User: Which surface of the target does this nanobody cover? The target is a RelE/ParE family toxin from a type II toxin-antitoxin system of Sedimentibacter sp.

Target: MTMKISILRLAKDDLKEIHIHLSGFGEKPSEKFRESFKKFCTNVKDNPPMYGQYKYNPVYRKAVILYDYLIFYQVDEDNNTVKIYRVLHGKRNTENFI

Starting nanobody: QVQLVESGGGLVQAGGSLRLSCVVSGSTEYVLQMGWYRQAPGKQRELVAAILIEGTTAYVDSVKGRFTISKDNAKKTVYLQMNSLKPEDTADYFCNLFKVGRTITQVWGQGTQVTVSS

Predicted complex (target, then binder):
């Protein structure tokens, strides 16, 4: 079953920052990242639960793509939509459970 | 800093209703989700209900149709309306925020006890 992709505002901002960052290393890294992100989108449109639930909050699923970027997404079956909430680099991702 | 203060717990007979409130103080920037968890004695804390930043709600199966999560942005308050309560709903109920900013953070309240007698 093919679903729609909805990239929420914070994730759009994340992608913009990633593009700027990777472009500083030349066009190839930015291009490869875009291809990896596009592949992720294709995969979740066809198989929304392909990636596992996030251990610390199972409302979200977490994917890891090229260059160790994490994608936090949620499958909204009622609206036939995969919603992408954040795209963050894994090394900057520090978990704090207080 | 973000603080969460729960209220509305108590003792109620089976079939009764309670409304939990959670007042949020401080910045809610990068909060993706607000919700309620519960923990019965000797058990792991479990998600009961969540409301996501864009309004989507989620519930654990055992409370669907009986519990309703909502929020009032003006009052910075998250509610859990609990109807048709059962003894198995007896637990400490915790308000929670899920933030994904520079770091991934969960913020917890102190909890409010709900006891449902048969």

Advisor: It covers a strand surface bearing the toxin's Y60, F72, Q74, K83, Y85 and R86, along with the loop around N57, the C-terminal tail and the helix residue L10. CDR1 lies against the toxin's Y60 and R86, CDR2 reaches its K83 and Y85, and CDR3 follows the tail. Numbering is sequential along each chain, not by an antibody scheme. All structures and binding effects here are computed rather than measured.

User: Each design mutates the parent sequence, meaning the best so far. What does Y30K/Q106D do to the starting nanobody?

Advisor: Y30K/Q106D is predicted to be very harmful. In CDR1, Y30 rests on the toxin's L10, while Q106 in CDR3 hydrogen-bonds to the target backbone at Y56 and N96 and lies against F97. The variant has no reliable placement. Both new charges may suit these neighbors poorly, but neither mutation can be singled out.

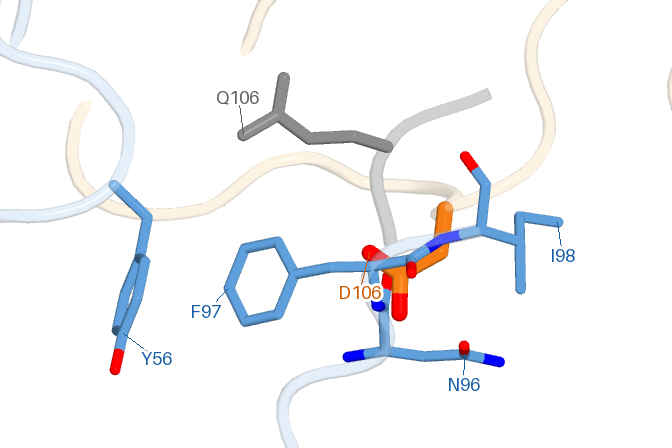
Q106D beside target Y56, N96, F97 and I98, with the old side chain gray, the new one orange and target residues blue. Here and below, any dashes link polar atoms that lie close in one sampled model; the text goes by what most predictions agree on, which may be fewer bonds.

User: What about E54D in CDR2?

Advisor: E54D is predicted to be harmless, with no clear gain, so E54 stays. Aspartate keeps glutamate's salt bridge to the toxin's K83 and hydrogen bond to Y85, while trading packing against K83 for contact with L8. The carboxylate apparently reaches its partners at either length.

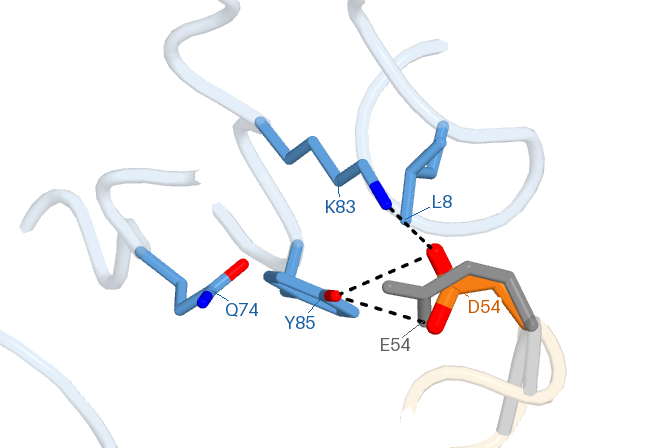
E54D with target L8, Q74, K83 and Y85.

User: How does F98L/G101S fare in CDR3?

Advisor: This pair is computed to be strongly unfavorable. The binder's F98 sits among the toxin's Y54, N57 and Y60, and G101 just grazes target R86 and L88. No dependable complex emerges after the change. Leucine may fit between the tyrosines less well than a flat ring, or serine may restrict the loop.

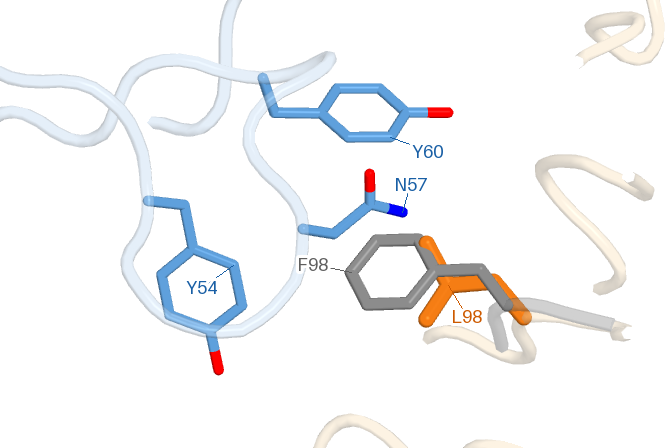
F98L with target Y54, N57 and Y60.

User: And Q33T/V100A, in CDR1 and CDR3?

Advisor: Q33T/V100A is predicted to be helpful and becomes the parent sequence. Where Q33 hydrogen-bonds to the toxin's N57 and leans on V59 and Y60, the shorter T33 hydrogen-bonds to target Y60. A100 gives up valine's packing against target R86 but keeps the backbone hydrogen bond.

Elsewhere, binder L47 meets target P58, and the backbones of binder G101 and R102 gain hydrogen bonds to target N93 and T94, respectively. Binder T103 leaves T94, and Q106 loses its bond to target Y56. The smaller side chains may let the loops settle differently, though the credit belongs to the pair.

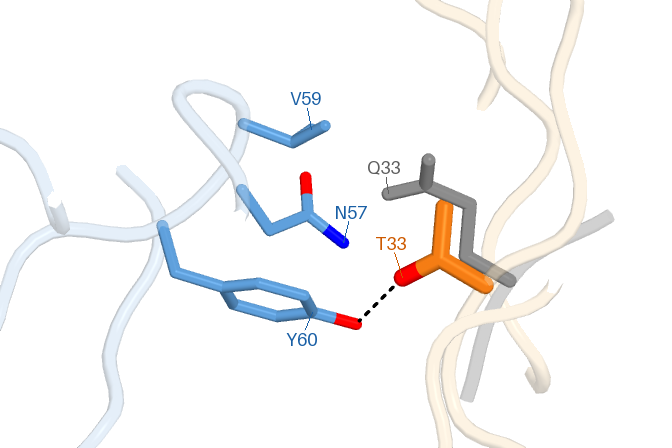
Q33T with target N57, V59 and Y60.

User: What happens with T105K?

Advisor: T105K is predicted to be severely harmful. This CDR3 threonine hydrogen-bonds to the backbone of the toxin's N96, and with lysine the binding arrangement becomes uncertain. A long, charged side chain probably cannot reproduce that close polar contact.

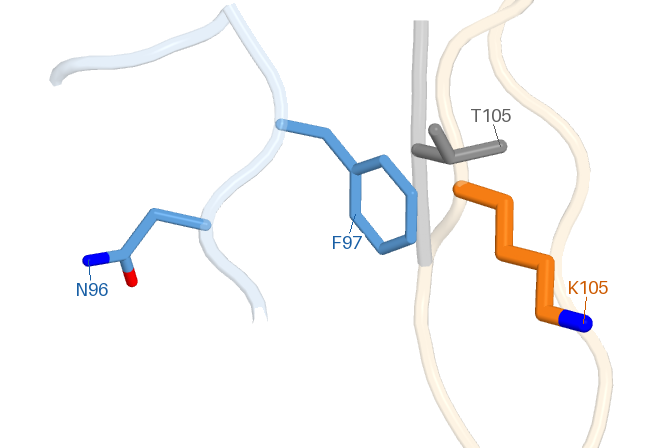
T105K near target N96 and F97.

User: Does L32I make a difference in CDR1?

Advisor: Yes, it is computed to be highly unfavorable. L32 nestles against the toxin's Y60 and R86, and its backbone hydrogen-bonds to Y60. The isoleucine design cannot be placed reliably. Since the two residues share size and hydrophobicity, branching next to the backbone is a plausible cause.

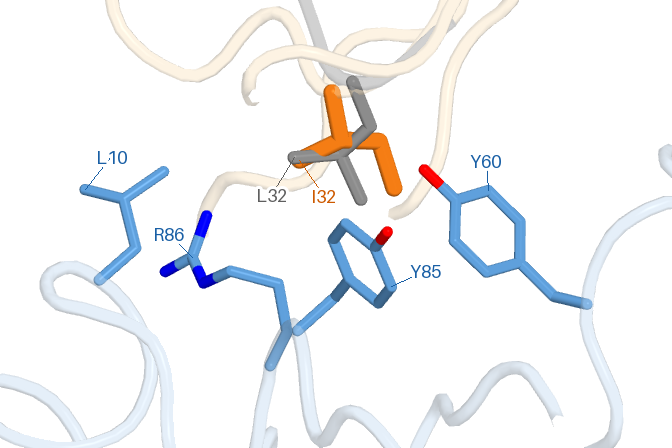
L32I among target L10, Y60, Y85 and R86.

User: What comes of L52V/T56A in CDR2?

Advisor: Together they are predicted to be very harmful. L52 spreads across the toxin's V59, Y60, Q74 and Y85, and T56 hydrogen-bonds to target K83. Valine has less reach and alanine lacks the hydroxyl, so either could matter, but there is no trustworthy structure to show what remains.

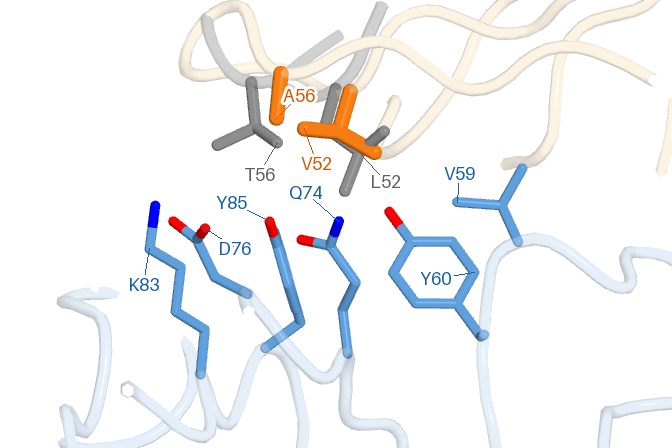
L52V/T56A with target V59, Y60, Q74, K83 and Y85.

User: How about T33D/A50Y?

Advisor: That design is computed to be strongly unfavorable. In the parent sequence, T33 hydrogen-bonds to the toxin's Y60, and A50 in CDR2 only brushes target V59. The variant finds no convincing position. A partly buried charge or a crowding ring could be responsible.

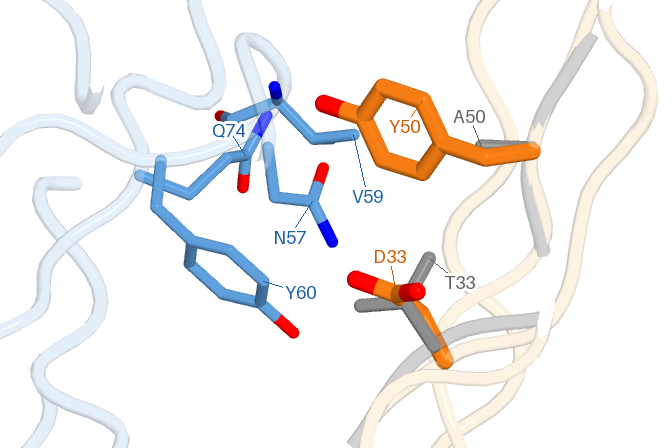
T33D/A50Y with target N57, V59, Y60 and Q74.

User: What is the effect of L52V/I104L?

Advisor: The combination is predicted to be severely harmful. I104 in CDR3 fits against the toxin's F72, L88, N93, E95 and F97, while its backbone pairs with target T94 and N96. The new contacts are uncertain. Isoleucine may suit that extended backbone better, but L52V also shortens a well-packed CDR2 side chain and could explain the result alone.

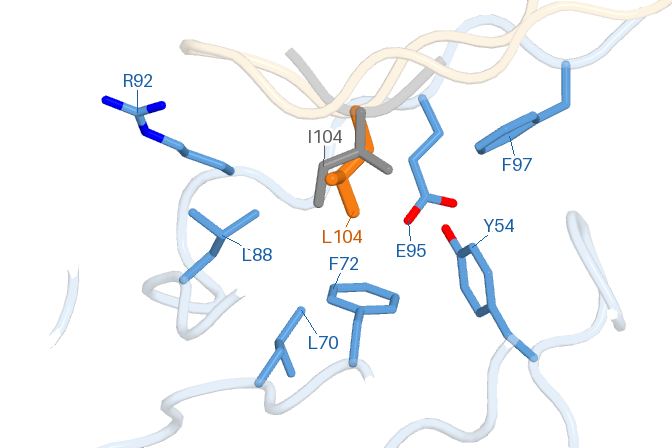
I104L amid target Y54, L70, F72, L88, E95 and F97.

User: And E54H?

Advisor: E54H is computed to be highly unfavorable. Glutamate pairs with the toxin's K83 and hydrogen-bonds to Y85, whereas histidine yields no well-defined complex. Given that aspartate is tolerated, the negative charge is probably what this site needs.

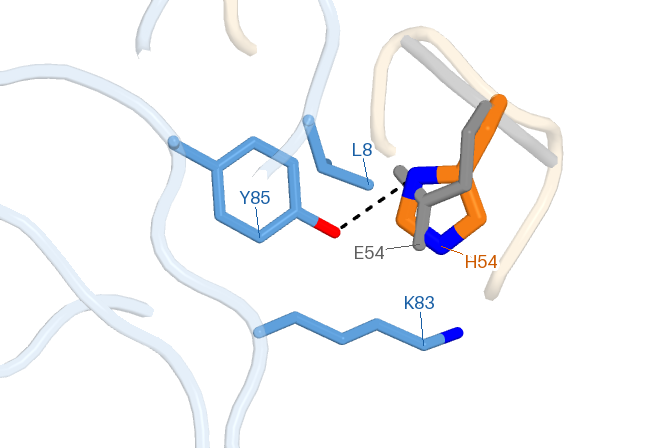
E54H beside target L8, K83 and Y85.

User: What does R102N do in CDR3?

Advisor: It is predicted to be very harmful. R102 hydrogen-bonds to the backbone of the toxin's R92 and pairs main chain to main chain with target T94. Asparagine leaves the nanobody's position unresolved. It could in principle keep the main-chain bond, which suggests that arginine's reach or charge matters.

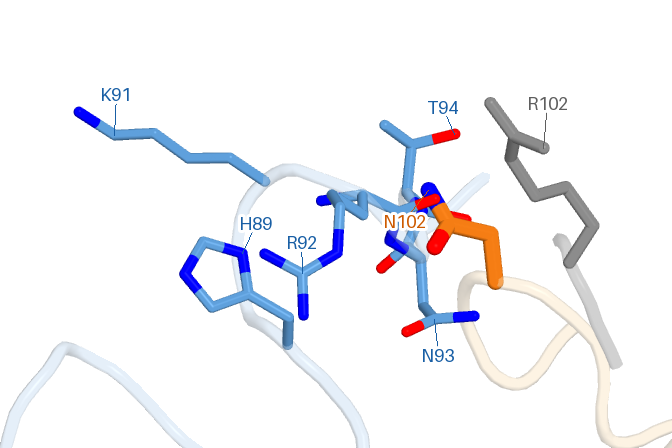
R102N along target H89, K91, R92, N93 and T94.

User: How does A58K in CDR2 turn out?

Advisor: A58K is computed to be favorable, and it joins Q33T/V100A in the parent sequence. Alanine scarcely reaches the toxin's V59, while lysine lies against target Q74. No salt bridge appears for it, so the benefit may come from its long side chain covering more surface.

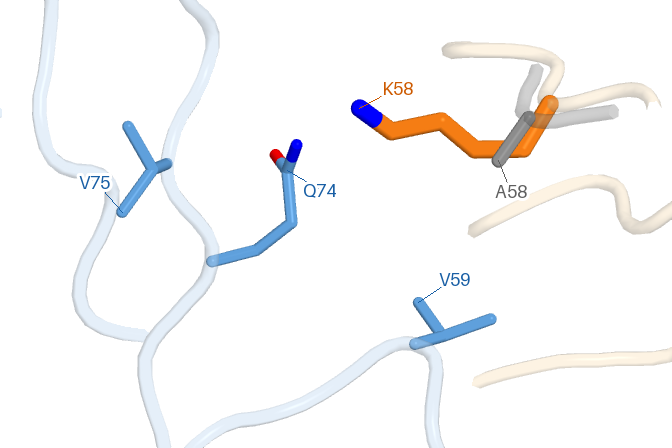
A58K with target V59, Q74 and V75.

User: What about L32Y?

Advisor: L32Y is predicted to be severely harmful. Leucine's fit against the toxin's Y60 and R86 gives way to an uncertain arrangement. Tyrosine may be too bulky, and together with L32I this suggests a site that selects for leucine's shape.

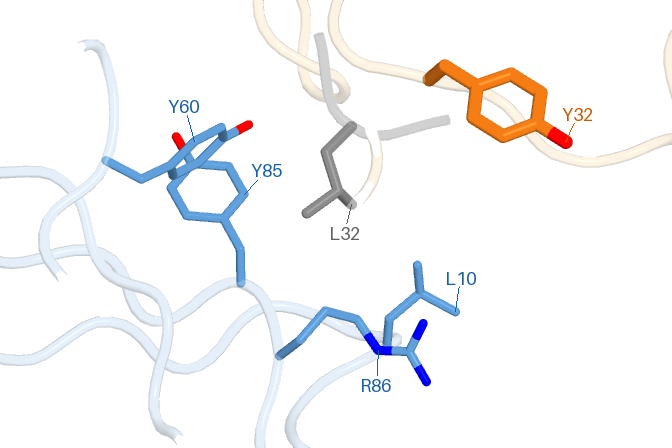
L32Y among target L10, Y60, Y85 and R86.

User: What follows from A100S in CDR3?

Advisor: A100S is computed to be strongly unfavorable. Serine keeps the backbone hydrogen bond to the toxin's R86, but the nanobody shifts, and its L32, L52 and F98 lose their packing against target Y60, Q74 and F97, respectively. The larger valine is accommodated in the starting design, so polarity is a likelier cause than size.

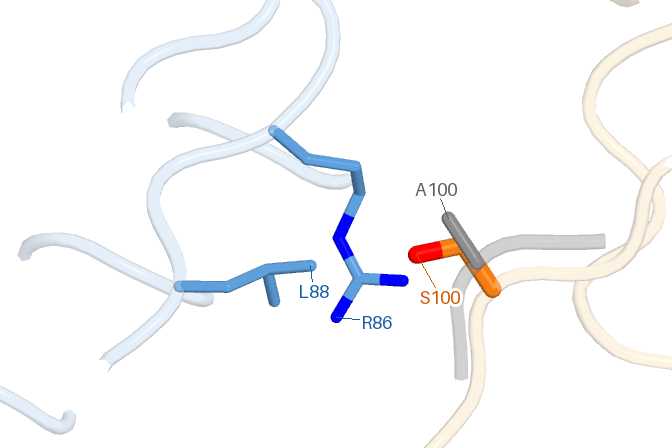
A100S beside target R86 and L88.

User: And L32Y/E54L?

Advisor: This design is predicted to be very harmful. It replaces the leucine lying against the toxin's Y60 and R86 and removes the carboxylate serving target K83 and Y85, leaving no credible placement. L32Y is already damaging alone, so little can be learned about E54L.

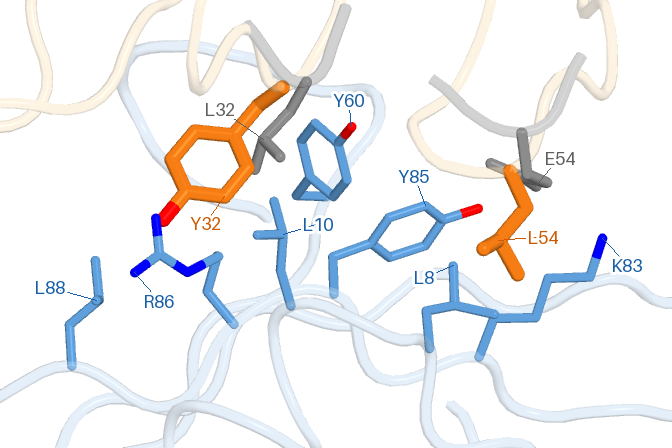
L32Y/E54L with target L8, L10, Y60, K83, Y85 and R86.

User: How does K58H/G101S compare with the parent sequence?

Advisor: It is computed to be highly unfavorable. H58 rests on the toxin's V59 instead of Q74, and S101 loses glycine's backbone hydrogen bond to target N93, only skimming the surface. Binder Q106 regains its bond to target Y56, but binder F98 parts from target F97, and T105 loses its bond to target N96. G101S appears in an earlier unfavorable pair too, suggesting that glycine's flexibility matters, though neither pair isolates it.

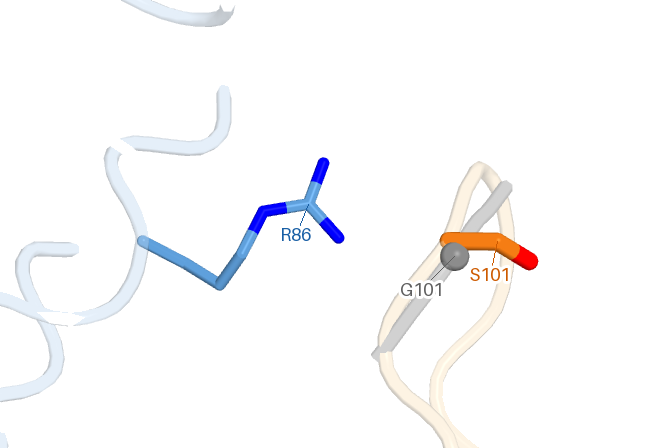
G101S near target R86.

User: What does Y30F do in CDR1?

Advisor: Y30F is predicted to be harmless but about neutral, and it is not carried forward. Phenylalanine keeps the contact with the toxin's L10 and adds R86, while binder T103 meets target N96. The hydroxyl seems dispensable, and the added contacts bring no evident benefit.

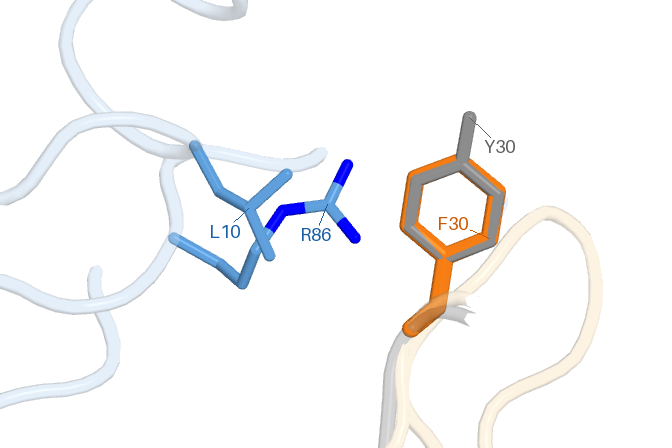
Y30F with target L10 and R86.

User: What about A100Y/G101V?

Advisor: The pair is computed to be strongly unfavorable. These small CDR3 residues hydrogen-bond through their backbones to the toxin's R86 and N93, respectively, and the bulkier version has no dependable bound structure. Either side chain may hold the loop too far from the surface.

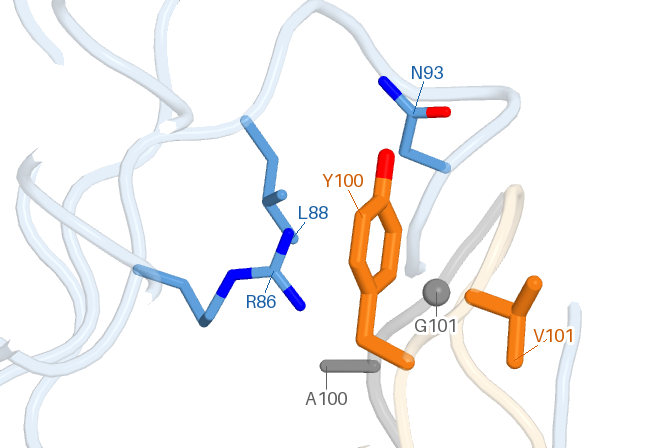
A100Y/G101V with target R86, L88 and N93.

User: Which design is best overall, and what does this target want from a binder?

Advisor: The best is Q33T/V100A/A58K, computed to be far more favorable than the start, with a confidently predicted interface.

Its sequence: QVQLVESGGGLVQAGGSLRLSCVVSGSTEYVLTMGWYRQAPGKQRELVAAILIEGTTKYVDSVKGRFTISKDNAKKTVYLQMNSLKPEDTADYFCNLFKAGRTITQVWGQGTQVTVSS

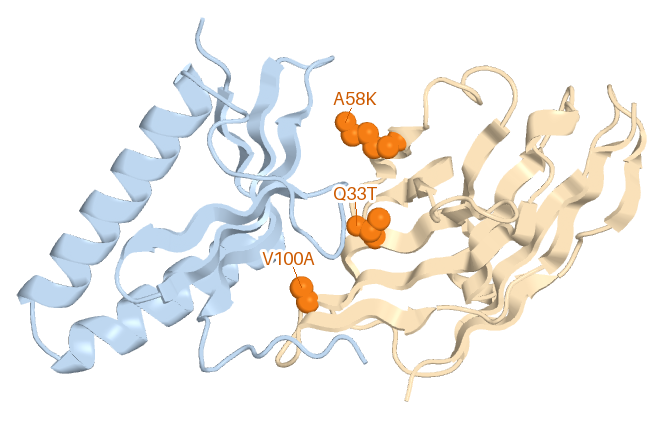
The whole final complex, with the target pale blue, the binder pale orange and side chains that differ from the start as orange spheres.

The predictions favor a closely fitted hydrophobic center around the toxin's Y60, made of binder L32, L52 and F98. The case for leucine at 32 is clearest, since the other two change only in pairs. Around this center, they favor a binder with an acid at 54 facing target K83 and Y85, lysine at 58 against target Q74, and T33 combined with A100. Either tyrosine or phenylalanine serves at 30.

Along the toxin's tail, they favor a CDR3 that lies close enough for backbone hydrogen bonds, with small, nonpolar A100, flexible G101, long, basic R102, hydrophobic I104 and short, polar T105. The support for G101 and I104 comes from contacts and paired mutations only.

They argue against isoleucine or tyrosine at binder position 32, histidine at 54, serine at 100, asparagine at 102, lysine at 105, and added bulk across 100 and 101. Where the fit is close, even a conservative mutation can carry a large predicted cost.